The target is the penicillinase repressor from Erysipelotrichaceae.

Target sequence: MIKSVILITGETMLTKKEKEMMKVFWAHKEPLNKDRLAALLPEYNRNTMQSVIRRLCDKKYLEVAGFEINDNLISRTFIACQDESDCLADSVPENKRVSLVKKLIDTGLSKEELNVLKEAIEKAKAALGENV

Starting binder: QNFSGYLSAELMFDRIADGFRFRAWLLRKLDGKWALRIVIEELATGRESVHELPMKSEAEGRARARKNLDRVDAPQ

Computed backbone of the complex, before any changes:
Amino acid sequence: MIKSVILITGETMLTKKEKEMMKVFWAHKEPLNKDRLAALLPEYNRNTMQSVIRRLCDKKYLEVAGFEINDNLISRTFIACQDESDCLADSVPENKRVSLVKKLIDTGLSKEELNVLKEAIEKAKAALGENV
Amino acid sequence: QNFSGYLSAELMFDRIADGFRFRAWLLRKLDGKWALRIVIEELATGRESVHELPMKSEAEGRARARKNLDRVDAPQ
Repeated sequence: MIKSVILITGETMLTKKEKEMMKVFWAHKEPLNKDRLAALLPEYNRNTMQSVIRRLCDKKYLEVAGFEINDNLISRTFIACQDESDCLADSVPENKRVSLVKKLIDTGLSKEELNVLKEAIEKAKAALGENV
Repeated sequence: QNFSGYLSAELMFDRIADGFRFRAWLLRKLDGKWALRIVIEELATGRESVHELPMKSEAEGRARARKNLDRVDAPQ
């Protein structure tokens, strides 16, 4: 198992630049246009930024969220199609999910985090009992 | 579109992209000043936003309309 796949995106098909851009979108919960992205990723030139956005849209990681007028110009805004935890969870093979969750718990979670997981587990168990 | 109160209105472009319709008019106001009106319509809902941008001249208005058309037409 490759650590970077599990920790970053859960998929091996994203390039380094694509992963960096997705981290920006996952950290920001609002749609972003190219000017806002350029401020958050100053090492990218405009051609690289356009190319990475296009590829992420083609891969269904990003989508056009809308348009806005910025400095008297029409600008596309983009948003992530799903959050980072959804991507990571989807990448884990079904037969490894329980062992992964056990290992994550064993690495040390706060009491608050453990209570959230306990409540999620209890809800899931109740749903299975009611729908079986 | 309502052009009451304008001396002229010229359609600069009408485009569909990414589920939206973009229309732009170059307007000349009664006082002789220029504006660019951009209307963005979401096709699925029919919701519109209308943006009226003051322009210093006819030439600026035409140049701004061209830049906006280029942005709408830009490759994804």

All structures and changes in binding described here are computed, not measured.

The first variant puts arginine in place of Glu42, methionine in place of Arg64 and phenylalanine in place of Pro75. Of the old residues, only Arg64, on the binder's helix, holds steady contacts, touching target Asn72 and hydrogen-bonding to the backbone of target Asp71. Predicted binding is judged better, and this variant becomes the template for further changes. Arg42 bonds to the backbone of target Ala65, Met64 rests against target Asn72, and Phe75 meets target Phe67, Ile74 and Arg76. Any of these could contribute.

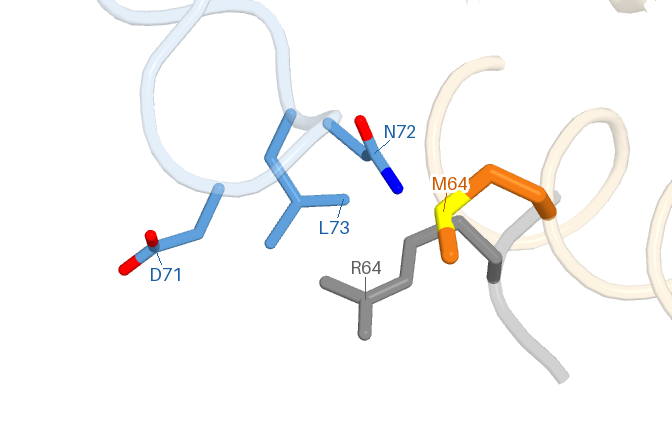
Methionine (orange) in place of Arg64 (gray), with target Asp71, Asn72 and Leu73 in blue. Each close-up shows one of several predicted models, with close polar atoms joined by dashes; some don't hold up in repeat predictions, and the text doesn't count them.

Proline in place of Phe75 removes the loop's ring from target Phe67, Ile74 and Arg76. The variant is predicted to bind about equally, so the template stays. Proline only grazes target Arg54, but binder Asp18 regains a salt bridge to target Arg76 that it had at the start, which may compensate.

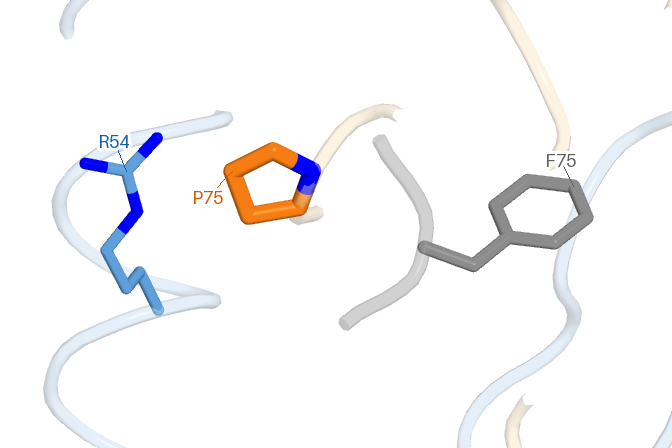
Proline in place of Phe75 near target Arg54, with the old binder laid onto the new pose.

Next come asparagine in place of Phe22, tyrosine in place of Ile38 and leucine in place of Asn68. The first two, in the binder's sheet, cover target Phe67, Ile69 and Ile74, while the helical Asn68 hydrogen-bonds to the backbone of target Asn72 and Ile74. Introduced into the template, the changes produce a large predicted loss in binding. No reliable complex emerges, perhaps because nonpolar packing and backbone bonds are disturbed together.

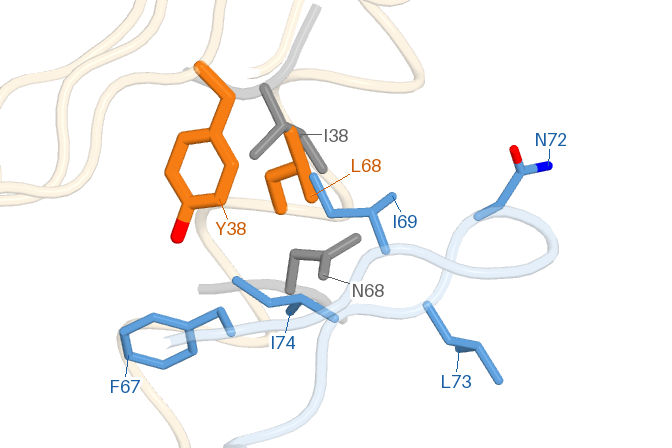
Leucine in place of Asn68 and tyrosine in place of Ile38, with target Phe67, Ile69, Asn72 and Ile74.

Tyrosine in place of Asp18 alters a loop residue that only brushes target Phe67 and Arg76 in the template. Following this change, the binder is expected to bind about as tightly, and the template is retained. The ring lies against target Val64 and Phe67, where extra packing apparently adds little.

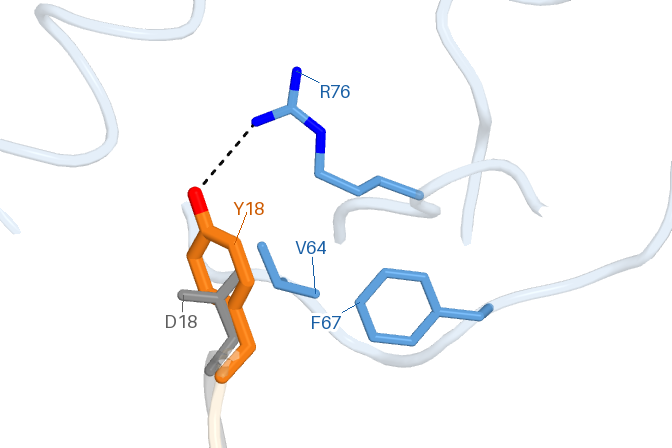
Tyrosine in place of Asp18, with target Val64, Phe67 and Arg76.

Valine in place of His51, methionine in place of Asn68 and lysine in place of Phe75 alter residues that meet, respectively, the target's Ile69, its Asn72 to Ile74 stretch, and its Phe67, Ile74 and Arg76. The modelled interface binds worse. Valine keeps its contact, but methionine cannot make asparagine's hydrogen bonds, and lysine brings positive charge near target Arg54. Either could be costly.

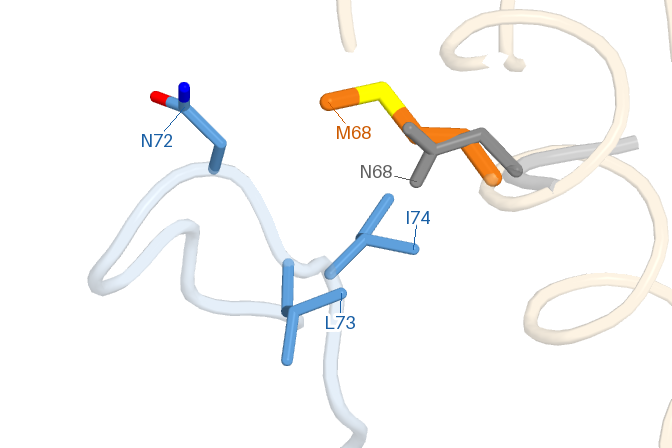
Methionine in place of Asn68, with target Asn72, Leu73 and Ile74.

Another variant has glutamate in place of Arg42, glutamine in place of Arg71 and proline in place of Phe75. The arginines bond to the target backbone at Ala65 and Ile74, and the ring touches target Phe67, Ile74 and Arg76. Against the template, computed binding is judged equivalent, and nothing is adopted. Positions 42 and 75 largely disengage, while binder Asp18 recovers its salt bridge. Met64 alone survives from the first variant, which suggests that it matters, although Gln71 prevents a clean comparison.

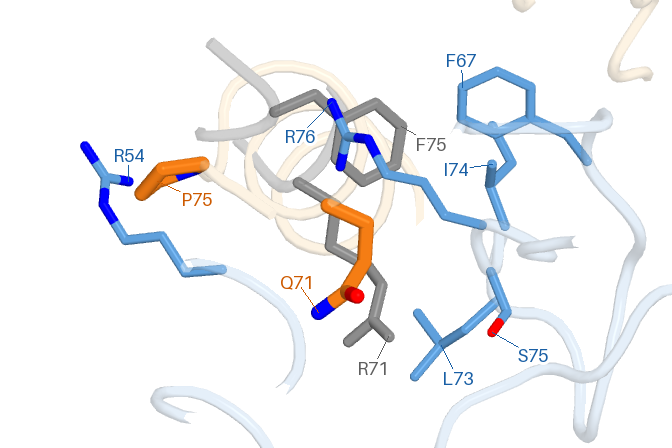
Glutamine in place of Arg71 and proline in place of Phe75, with target Phe67, Leu73, Ile74 and Arg76.

Lysine in place of Ile40 and tyrosine in place of Leu53 accompany isoleucine in place of Asn68. The two sheet residues together contact target Phe67, Ile69, Asn72 and Ile74, and the asparagine bonds to the target backbone. This variant is predicted to bind far worse. Its placement is uncertain, but a charge on a nonpolar surface and the missing amide are plausible causes.

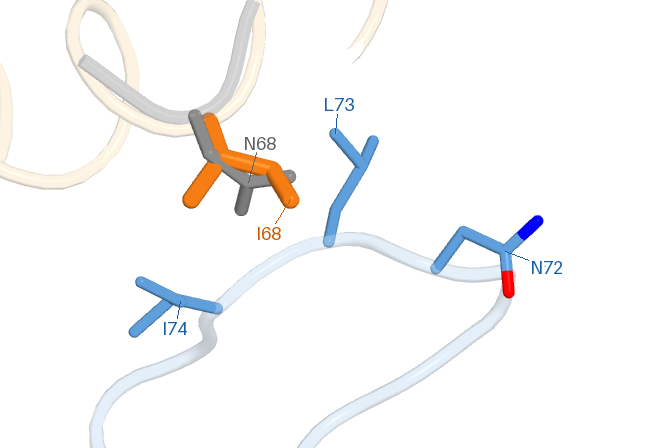
Isoleucine in place of Asn68, laid onto the earlier design's pose, with target Asn72, Leu73 and Ile74.

Tryptophan in place of both Asp18 and Arg71 is combined with leucine in place of Asn68. The aspartate makes only glancing contact, whereas both helix residues touch target Leu73 and bond to the backbone of target Ile74. Together the changes produce a large loss in computed binding. There is no dependable structure to inspect, though neither new helix side chain seems likely to preserve those bonds.

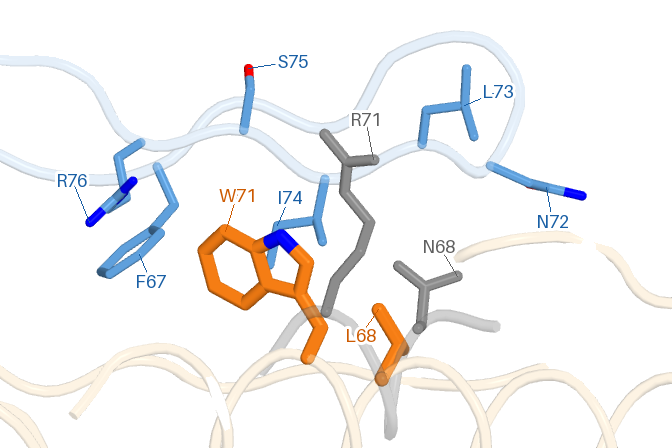
Tryptophan in place of Arg71 and leucine in place of Asn68, with target Phe67 and Asn72 through Arg76.

Alanine in place of Phe20 removes a ring on the binder's second strand that lies over target Gly66 and Phe67. Following this change, the binder is expected to bind more tightly, and it becomes the template. Alanine still touches target Phe67, and binder Asp18 now engages target Val64, Phe67 and Arg76. The smaller side chain may let the adjoining loop settle closer in this setting.

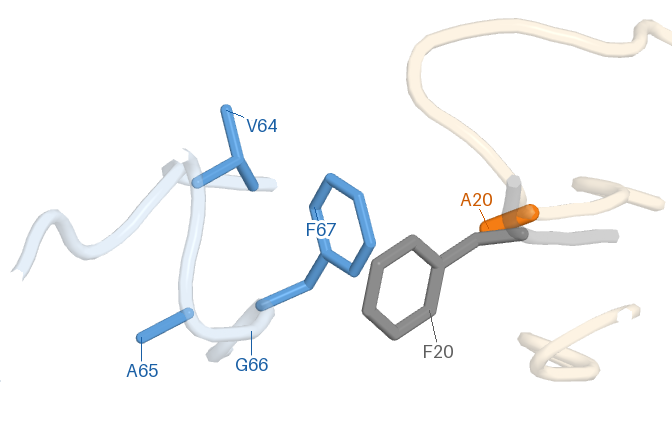
Alanine in place of Phe20, with target Val64 through Phe67.

The next changes are tyrosine in place of Phe22, tryptophan in place of Arg42 and aspartate in place of Phe75. Both phenylalanines contact target Phe67 and Ile74, and the arginine bonds to the backbone of target Ala65. The interface is predicted to bind far worse. Both new rings reach target Phe67, and Asp75 forms salt bridges with target Lys34 and Arg76, but the backbone bond disappears, as does some packing by binder Asp18 and Leu53. The new charge pairs may not repay the cost of shedding water.

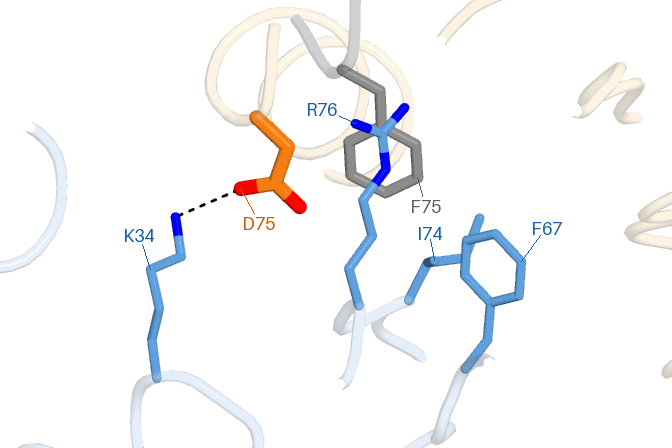
Aspartate in place of Phe75, with target Lys34, Phe67, Ile74 and Arg76.

Serine in place of Met55, tryptophan in place of Met64 and tyrosine in place of Arg71 affect residues that touch the target's Asn72 to Ile74 stretch, the first only faintly. Compared with the template, predicted binding is judged worse. Both rings meet target Leu73, but binder Asp18 and Phe75 leave target Phe67, and binder Leu53 leaves target Ile69. Added bulk on the helix may shift the binder.

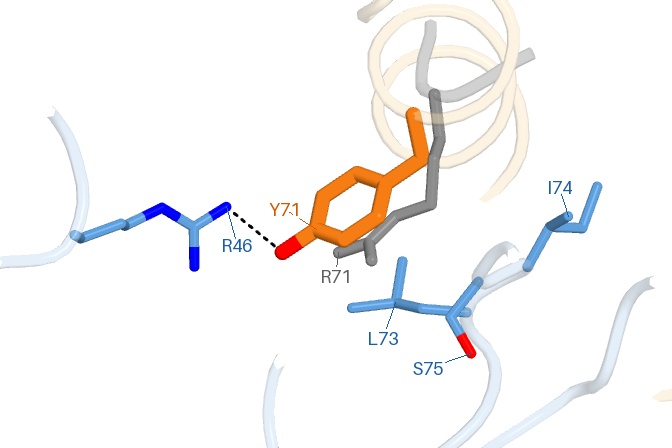
Tyrosine in place of Arg71, with target Arg46, Leu73, Ile74 and Ser75.

Phenylalanine in place of Ala20, leucine in place of Phe22 and lysine in place of His51 all fall in the sheet, where the old residues cover target Phe67, Ile69 and Ile74. The variant is predicted to bind better and becomes the template. Phe20 spans target Ala65 to Phe67, Leu22 touches target Phe67, and Lys51 adds a hydrogen bond to the backbone of target Ile69. Since removing Phe20 helped earlier, the smaller Leu22 may now make room for it, or the new bond may outweigh its cost.

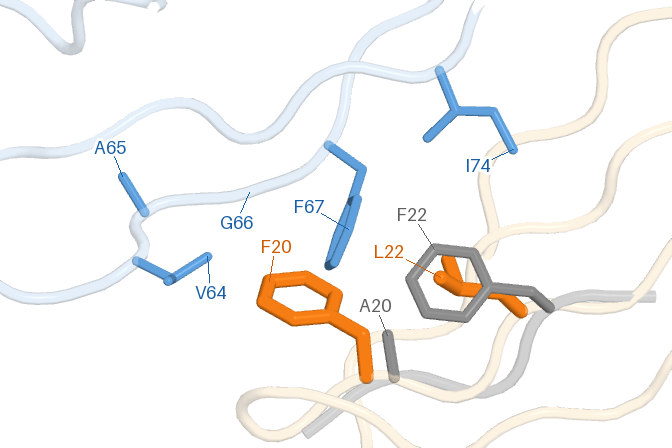
Phenylalanine in place of Ala20 and leucine in place of Phe22, with target Val64 through Phe67 and Ile74.

This template receives leucine in place of Arg42, histidine in place of Leu53 and glutamine in place of Phe75. Arg42 bonds to target Ala65, Leu53 touches target Ile69 and Asn72, and Phe75 now sits against target Arg54, Arg76 and Phe78. The changes produce a predicted loss in binding. His53 hydrogen-bonds to target Asn72, probably too little to offset the near absence of contact at 42 and 75 and the backbone bonds lost by binder Ala74 and Gln76.

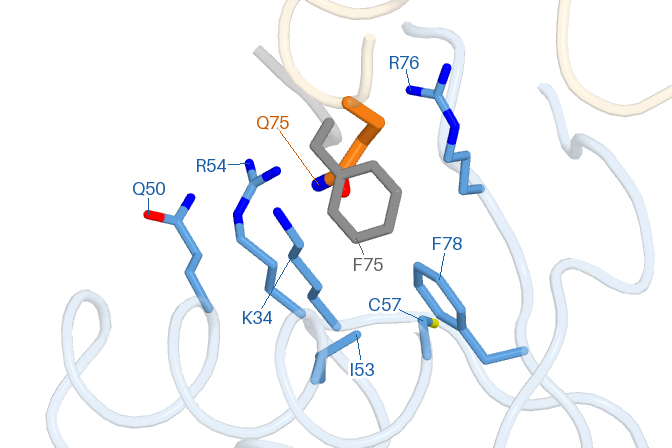
Glutamine in place of Phe75, with target Gln50, Arg54, Arg76 and Phe78.

Glutamate in place of Asp18, valine in place of Ile40 and arginine in place of Lys51 each preserve chemical character. Asp18 meets target Val64 and Arg76, Ile40 touches target Phe67 and Ile69, and Lys51 bonds to the latter's backbone. Following these changes, the binder is expected to bind less tightly. Glu18 keeps the salt bridge, but target Ile69 loses both the packing from position 40 and the hydrogen bond, suggesting that length and shape matter here.

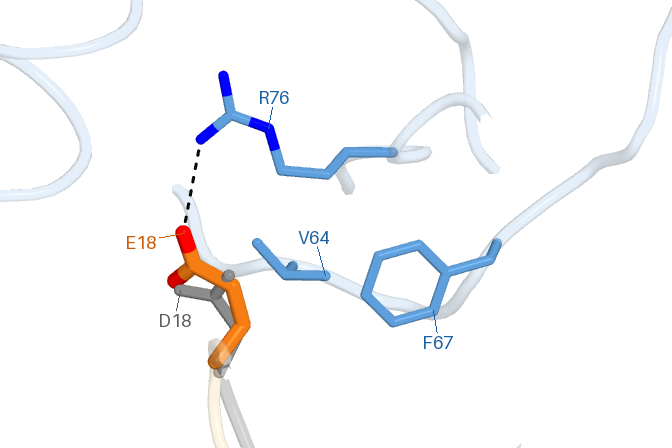
Glutamate in place of Asp18, with target Val64, Phe67 and Arg76.

Glutamine in place of Leu22, histidine in place of Lys67 and tyrosine in place of Phe75 alter contacts with the target's Phe67, its Leu73, and its Arg54, Arg76 and Phe78, respectively. The modelled interface binds worse. Gln22 and Tyr75 keep the same partners, while His67 nearly loses its contact and binder Leu53 parts from target Ile69. Thinner packing and greater polarity may both contribute.

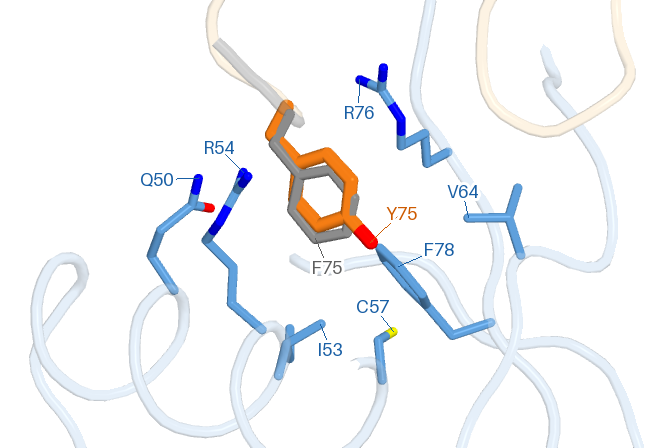
Tyrosine in place of Phe75, with target Arg54, Arg76 and Phe78.

Another variant carries alanine in place of Asp18, lysine in place of Ile38 and leucine in place of Phe75. The two loop residues contact target Arg76, among others, and Ile38 lies against target Ile69 and Ile74. Computed binding is judged far worse than the template's. No trustworthy arrangement is found; lysine facing two isoleucines is a likely problem, alongside removal of the salt bridge.

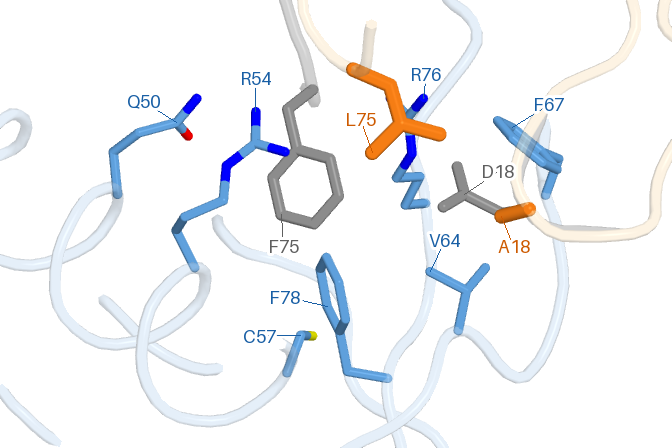
Leucine in place of Phe75 and alanine in place of Asp18, laid onto the earlier design's pose, with target Arg54, Val64, Arg76 and Phe78.

Methionine in place of Ala17 joins lysine in place of Leu22 and serine in place of Asn68. Ala17 hardly reaches the target, Leu22 touches target Phe67, and Asn68 bonds to target Asn72 and Ile74. The variant is predicted to bind far worse. The complex cannot be modelled with confidence, but serine may be too short to bridge those backbone groups, and lysine may suit the nonpolar patch poorly.

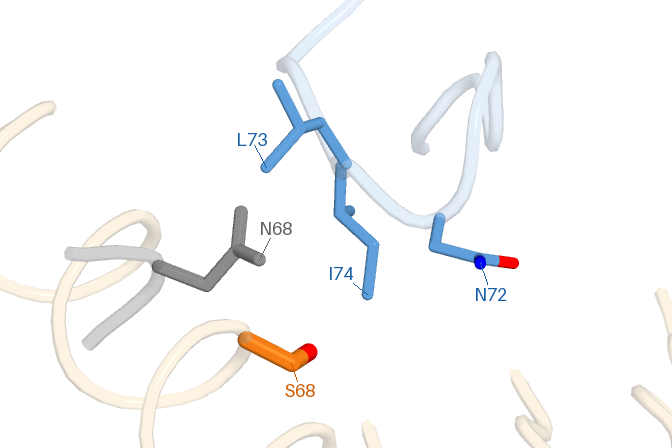
Serine in place of Asn68, with target Asn72, Leu73 and Ile74.

Glutamine in place of Asp18, asparagine in place of Leu22 and leucine in place of Met64 alter contacts with the target's Val64 and Arg76, its Phe67, and its Asn72, respectively. In the template, they produce a predicted loss in binding. Gln18 and Asn22 touch target Phe67, and Leu64 keeps its partner, but the salt bridge is gone, as is binder Val72's backbone bond to target Arg76. These losses and the polar side chain at 22 may share responsibility.

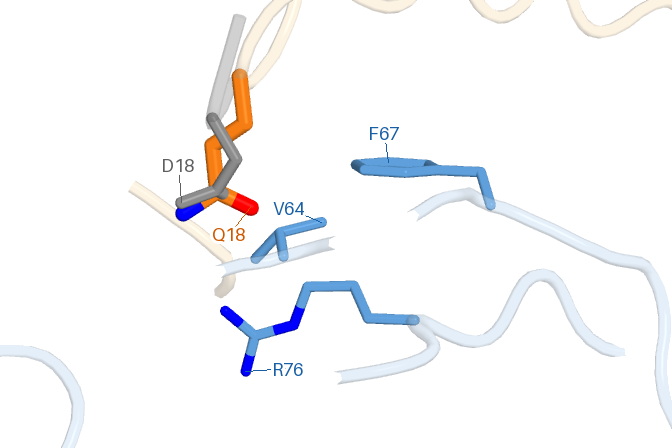
Glutamine in place of Asp18, with target Val64, Phe67 and Arg76.

The best design overall differs from the start by Leu22, Arg42, Lys51, Met64 and Phe75, and is predicted to bind far better, with a confidently modelled interface.

Final binder: QNFSGYLSAELMFDRIADGFRLRAWLLRKLDGKWALRIVIERLATGRESVKELPMKSEAEGRAMARKNLDRVDAFQ

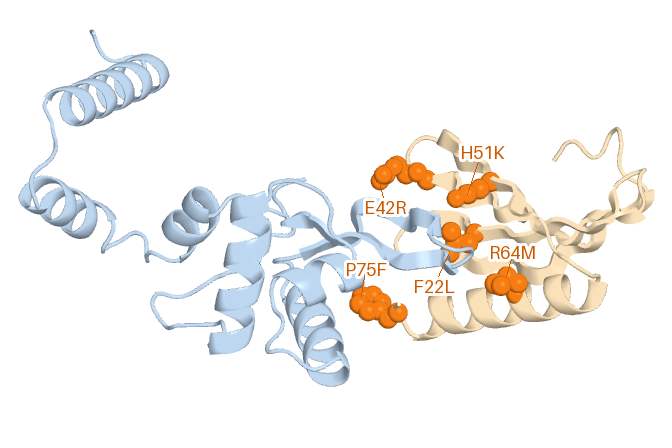
The whole final complex, with the target pale blue, the binder pale orange and side chains that differ from the start as orange spheres.

The predictions favor a binder that covers target Phe67, Ile69 and Ile74 with nonpolar sheet residues, here Leu22, Ile38, Ile40 and Leu53, and hydrogen-bonds to the nearby target backbone. Binder Asn68 appears central to that bonding: every variant lacking it fares worse, though none changes it alone. Binder Arg42, Lys51 and Arg71 supply further bonds to the backbone, and Met64 rests against target Asn72.

The binder's edges allow more latitude. Asp18 pairs with target Arg76, yet tyrosine is tolerated in an earlier template, as is proline in place of Phe75, and position 20 takes alanine or phenylalanine, apparently depending on its neighbours. On the evidence of combined changes, the predictions disfavor charged or polar side chains in the nonpolar sheet patch, large aromatics at helix positions 64 and 71, a charge of either sign at 75, and replacement of Asn68.